Side-chain replacements in a nanobody designed against a histidine phosphatase family protein

The target is a histidine phosphatase family protein from Alphaproteobacteria.

Target sequence, possibly one domain of the protein: MSAPIYVLRHGETVWNTQHRQQGHRNSPLTARGQEQARRMGMALGACLGEEGADLVSSTQGRAVQTAGIVIGQLGERCLTWTRDARLREIGIGDWEGHTREELLAAGQQAGASRDESDWFLDAPGAEPLEAFAGRIRSFLDGVRLERPLVVVCHGQTSMVLRGIYLGMTPEESLRLDQPQDAFYRLADGKATHIPAQVIEPAF

Starting nanobody, numbered sequentially rather than by an antibody scheme: EVQLVESGGGLVQTGGSLRLSCTASGSLSIFGFLGWYRQVPGTQYELVAGITKGGLTNYEDSVKGRFTISRDNAKNTLYLQMNSLKPEDTGMYYCAGVTKESALGSWGQGTQVTVSS

Predicted starting complex, target first:
Amino acid sequence: MSAPIYVLRHGETVWNTQHRQQGHRNSPLTARGQEQARRMGMALGACLGEEGADLVSSTQGRAVQTAGIVIGQLGERCLTWTRDARLREIGIGDWEGHTREELLAAGQQAGASRDESDWFLDAPGAEPLEAFAGRIRSFLDGVRLERPLVVVCHGQTSMVLRGIYLGMTPEESLRLDQPQDAFYRLADGKATHIPAQVIEPAF
Amino acid sequence: EVQLVESGGGLVQTGGSLRLSCTASGSLSIFGFLGWYRQVPGTQYELVAGITKGGLTNYEDSVKGRFTISRDNAKNTLYLQMNSLKPEDTGMYYCAGVTKESALGSWGQGTQVTVSS
């Protein structure tokens, strides 16, 4: 039985609150995003118990910022920490930094023949979906599952990584969810949703 | 409650060296993770180097082999040794830490590093 893979999306960023596409660009975590990362780290620590884990993050700033906060919760249980460019978010070329509404108002065909799950694939200069999936598959092919692996990445990256693990096509994968207050445990051919919220007491 | 104060920045020519210090008002042992971040004007903070309580280090690819993070628990000081400096290393450098009770938090004053050609 191989060790689990934990798949975390970075916490909320400034551009998430503005509904702006980030792609290969970056914006910092909000205060809420930092707390989301801390809560995910706490929940991950509970999953690990006393086990050590390897951690790999995307090279992009929002994922690295999230990883640092998660590591702060894990402490000595984080045995290794690397960055891997194959885990970067899908590139969306000329549409990076924009909202869908701005692109539509400017006369772009932002999703005219697509839905909310894949509208960005039409962006001039976008990374082709098969190339994106290919680099994530390459990452997974190199993983050894002798101990838990923590992956800190992005929305589309999380969806496609989980989809590959489950035997889905890249297109099917883009319809999965991308939570920031929960993460997924991949084990035994299954993806298990693990909530990271702590209900705060009223005053 | 433990404050972190950066120092050691300055103006240096390409190829030169600087050593940054991050002095804590209390024990470094409360931090599960400590990092050096930099901000170039108009951009987000970027983790340049990090170190865990257990001594595991991580570096941004562009600084590997040139920068070394270390900690001296007796002096409650985190260091960043920066060698073979390049103009693209120019920026404001900050240290920050994570405890079990808190995320990164607010950035302090930082220390300016300027690398001239």

Every structure and every statement about binding here comes from computation, with no experimental measurement behind it.

The first trial makes the replacement F33Y in CDR1 of the starting nanobody, which serves as the template until a variant outperforms it. Phe33 rests against the target's Gly68, Ile71 and Trp81. Predicted affinity falls sharply. The variant has no reliable bound pose, so its contacts cannot be read. Tyrosine adds only a hydroxyl, which suggests that this nonpolar patch has either no room or no hydrogen-bond partner for it.

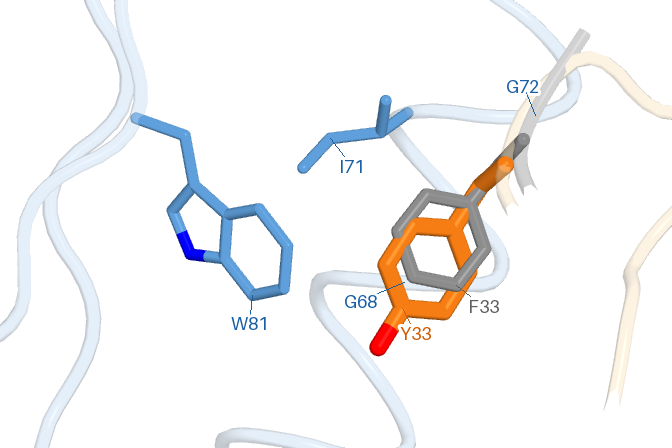
F33Y near target Gly68, Ile71, Gly72 and Trp81, with the old side chain in gray, the new one in orange and target residues in blue. Throughout, dashed lines are the polar contacts of just the one model drawn; the text goes by what most predictions agree on, which may be fewer bonds.

Trial 2 introduces G50D in CDR2, where Gly50 makes no consistent contact with the target. The modelled interaction gets much weaker, and the nanobody can no longer be placed with confidence. A glycine can matter for the space it leaves, and aspartate may push a charged group into a tight spot near the target's Trp81.

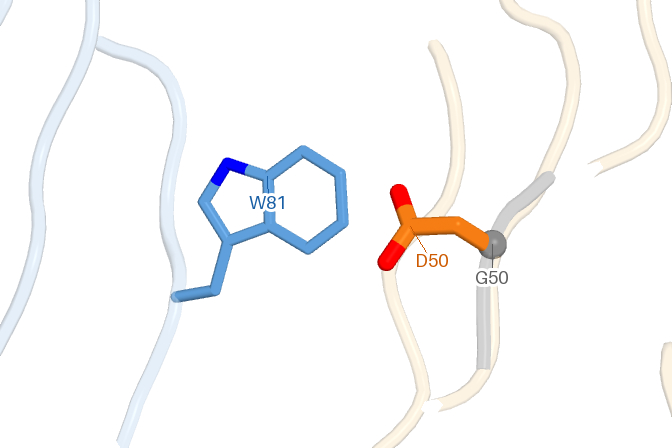
G50D, with the variant overlaid on the template's pose, beside target Trp81.

Trial 3 tests G32L in CDR1. Gly32 only grazes the target's Gly72. This replacement is expected to reduce affinity. Leucine sits against Gly72, but the backbones of binder Thr99 and Lys100 lose their hydrogen bonds to target Gln73. Added bulk here probably disturbs how the nanobody seats on the target helix.

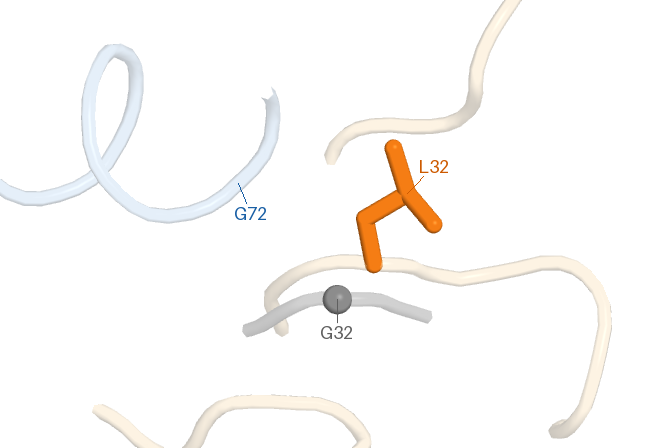
G32L beside target Gly72.

Trial 4 moves to CDR3 with S102G. Ser102 has only a glancing contact with the target's Arg38. Predicted binding is greatly reduced, and no dependable pose emerges. So faint a contact does not explain the loss, although glycine may make the loop too flexible to hold its shape.

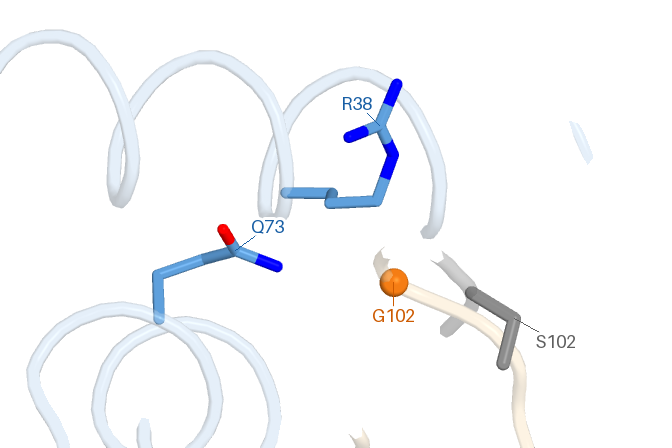
S102G, with the variant overlaid on the template's pose, near target Arg38 and Gln73.

In trial 5, G105P changes a CDR3 glycine that has no lasting contact with the target. Predicted binding is essentially unchanged, so the template stays. Proline finds no steady partner either. Binder Leu56 loses its contacts with target Cys78 and Leu79, and binder Thr99 its hydrogen bond to target Gln73, suggesting that these interactions are not critical.

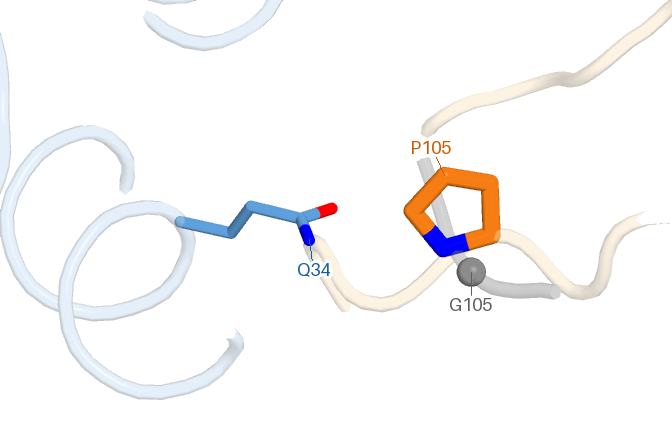
G105P near target Gln34.

Trial 6 makes N58D in CDR2. Asn58 lies against the target's Trp81 and hydrogen-bonds both to that residue's backbone and to target Arg83. Predicted affinity falls, and the pose becomes uncertain. A negative charge might seem attractive beside arginine, but aspartate lacks the amide's hydrogen-bond donor, which the target's strand backbone probably needs.

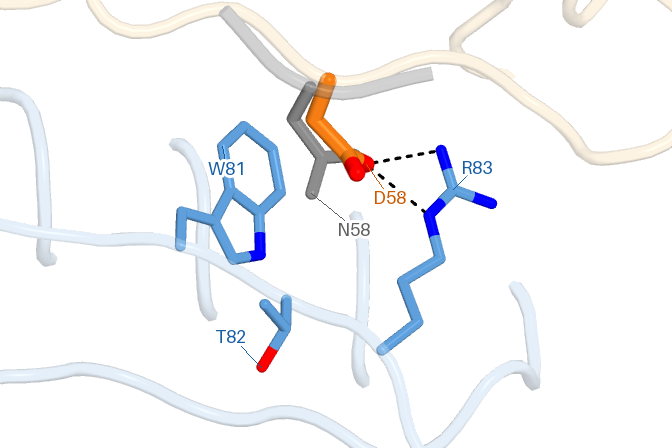
N58D with target Trp81, Thr82 and Arg83.

Trial 7 tries E101H in CDR3, where Glu101 just brushes the target's Arg38. The modelled interaction stays about as strong, and the replacement is not kept. Histidine brushes Arg38 equally lightly, while binder Leu56 loses contact with target Leu79. The glutamate's charge apparently contributes little, despite the nearby arginine.

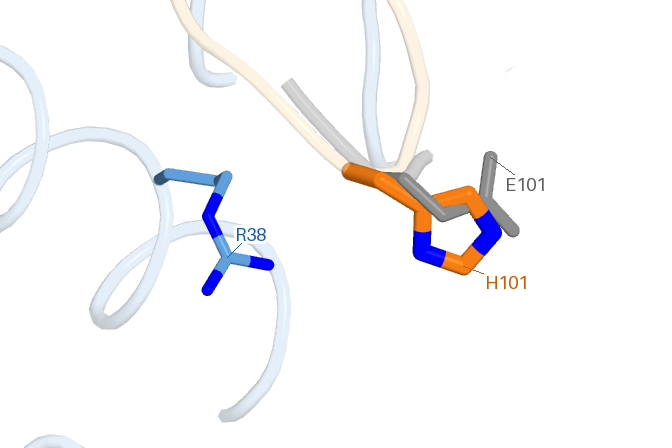
E101H beside target Arg38.

Trial 8 makes L104Q, also in CDR3. Leu104 lies against the target's Gln65 and Ile69. Predicted affinity rises, and this variant becomes the template. Gln104 only skims target Ala31 and Gln34, but binder Thr52 now meets target Ile71, and binder Ala103 meets target Arg38. Other links are lost: binder Leu56 to target Cys78, binder Val98 to target Gly72, and the hydrogen bond from binder Thr99 to target Gln73. This mixed exchange does not clearly explain the gain. A polar side chain may let the loop settle more comfortably.

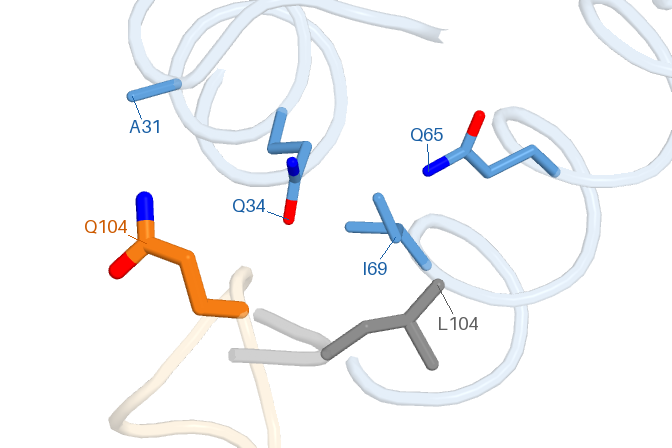
L104Q with target Ala31, Gln34, Gln65 and Ile69.

Trial 9 adds G105F to the template that now carries Gln104. Gly105 still has no regular partner on the target. Predicted binding is reduced. Yet Phe105 contacts target Gln65 and Ile69, and its backbone hydrogen-bonds to target Gln34, so the contacts alone do not account for the result. Since proline was tolerated on the earlier template, the cost may lie in fitting a large ring rather than in losing glycine.

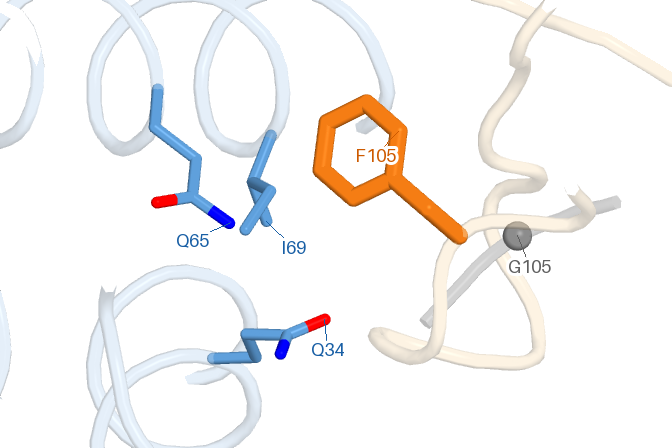
G105F with target Gln34, Gln65 and Ile69.

Trial 10 tests A103P in CDR3. Ala103 nestles among the target's Gln34, Arg38 and Ile69. The modelled interaction gets far weaker, leaving no trustworthy pose to inspect. Proline restricts the backbone and removes its amide hydrogen, and its ring may not fit where a methyl group did.

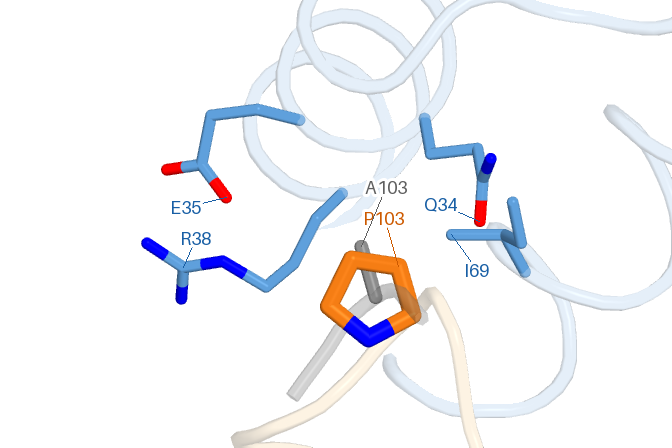
A103P with target Gln34, Glu35, Arg38 and Ile69.

Trial 11 returns to CDR1 with G32Y. In this template, Gly32 lightly touches the target's Ile71 and Gly72. The replacement is expected to reduce affinity. Tyrosine lies against Gly72, as leucine did, and the likely reason is the same: glycine facing glycine allows a close approach that a side chain obstructs.

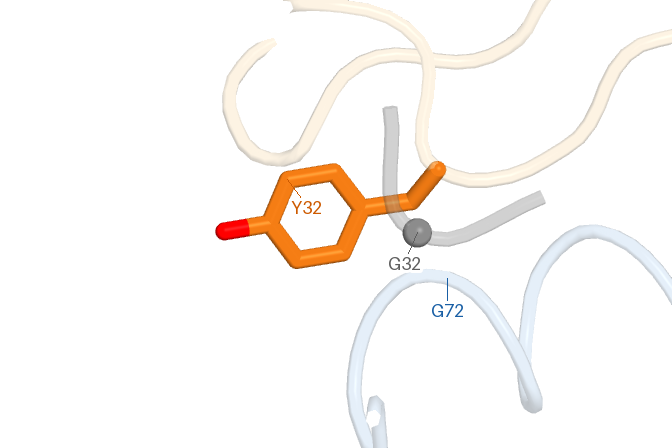
G32Y beside target Gly72.

Trial 12 makes F33W at the neighbouring position, where Phe33 now contacts the target's Gly68 and Trp81. Predicted affinity falls steeply, and the complex cannot be modelled with confidence. Tryptophan and tyrosine are both larger than phenylalanine and both bring a polar group, so the site seems to demand a particular size and a nonpolar ring.

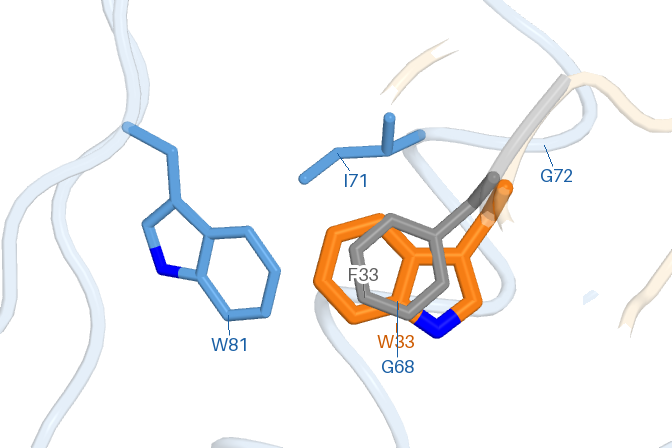
F33W with target Gly68, Ile71, Gly72 and Trp81.

Trial 13 introduces T52H in CDR2. Thr52 rests on the target's Ile71. Predicted binding is greatly improved, and the template now carries both T52H and L104Q. His52 keeps the Ile71 contact, reaches target Glu76, and hydrogen-bonds to the backbone of target Gly75 and Cys78. Binder Leu56 also regains its contact with Cys78. The imidazole ring probably succeeds by reaching farther than threonine and offering its nitrogens to exposed backbone groups in the loop after the target helix.

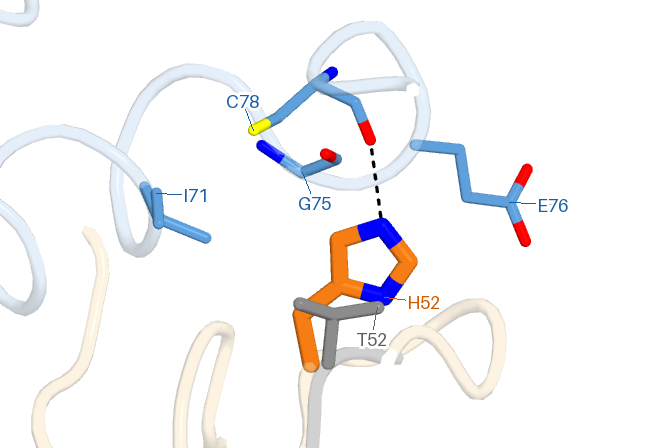
T52H with target Ile71, Gly75, Glu76 and Cys78.

Trial 14 makes K100R in CDR3 of this new template. Lys100 uses its backbone to hydrogen-bond to the target's Arg38 and Gln73. The modelled interaction gets much weaker. Arginine keeps those bonds and adds one to the backbone of Gln73, but its positive charge comes close to target Arg77, and binder His52 loses contact with target Glu76. Repulsion between like charges plausibly outweighs the added bond.

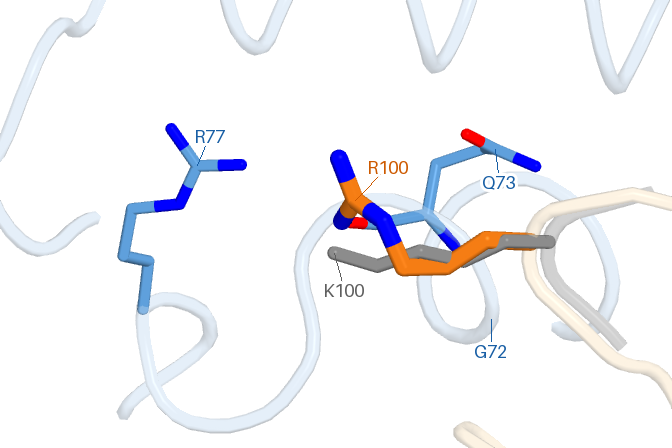
K100R with target Gly72, Gln73 and Arg77.

Trial 15 repeats A103P, this time with His52 in the binder. Ala103 still sits against the target's Gln34, Arg38 and Ile69. Predicted binding is again greatly reduced, with no reliable pose. The added CDR2 contacts apparently cannot offset what is probably a local misfit in CDR3.

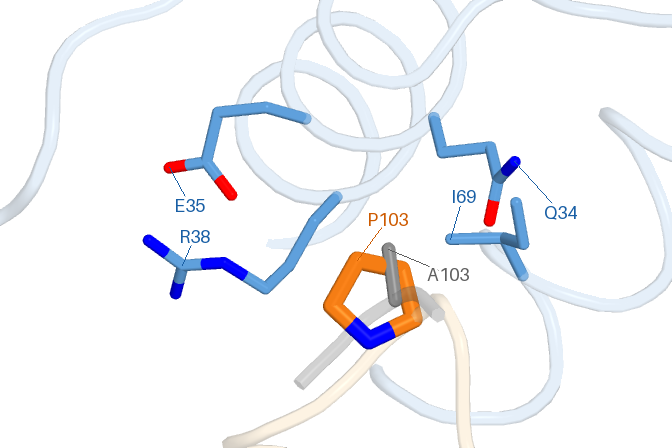
A103P near target Gln34, Glu35, Arg38 and Ile69.

Trial 16 tests G32A, adding a methyl group where the binder's Gly32 grazes the target's Ile71 and Gly72. Predicted affinity falls. Ala32 contacts Gly72, and binder Gln104 settles on target Ala31. Binder His52 gains packing against target Gly75 but loses its Glu76 contact and its hydrogen bond to Cys78, while binder Val98 leaves target Ile69. As with leucine and tyrosine, the side chain seems to disturb the close fit against the helix.

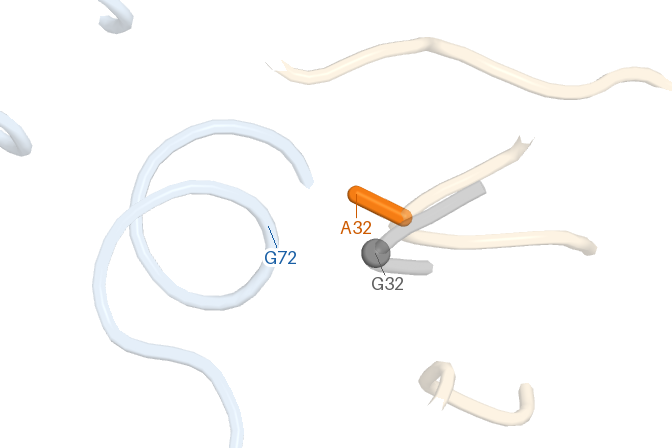
G32A beside target Gly72.

The best design overall comes from trial 13 and differs from the start only by T52H and L104Q. Its predicted binding is greatly improved over the starting nanobody, and its interface is modelled with confidence.

Final sequence: EVQLVESGGGLVQTGGSLRLSCTASGSLSIFGFLGWYRQVPGTQYELVAGIHKGGLTNYEDSVKGRFTISRDNAKNTLYLQMNSLKPEDTGMYYCAGVTKESAQGSWGQGTQVTVSS

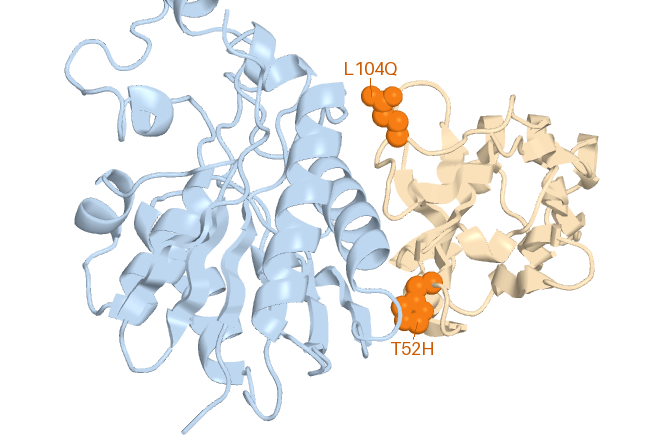
The whole final complex, with the target in pale blue, the binder in pale orange, and the binder's His52 and Gln104 side chains as orange spheres.

The predictions favor a binder that covers the target's Gly68, Ile71 and Trp81 with phenylalanine at position 33 and hydrogen-bonds to the target backbone nearby. Histidine at binder position 52 supplies those bonds to the loop at Gly75 and Cys78, and asparagine at 58 supplies one to the strand at Trp81. Aliphatic binder residues, none of them varied here, complete the packing: Leu47 on target Val64 and Trp81, Leu56 on target Cys78 to Thr80, and Val98 on target Ile69. In CDR3, the predictions favor lysine over arginine at 100, where the backbone bonds to target Arg38 and Gln73, along with a small alanine at 103 and polar glutamine over leucine at 104.

They disfavor adding a side chain at binder position 32, a larger or more polar ring at 33, aspartate at 50 or 58, glycine at 102, proline at 103, phenylalanine at 105, and positive charge close to the target's Arg77. Histidine at 101 and proline at 105 appear tolerated but bring no predicted gain. Extra contact alone is a poor guide on this surface, where the models favor side chains that reach new partners while leaving the close fit against the helix intact.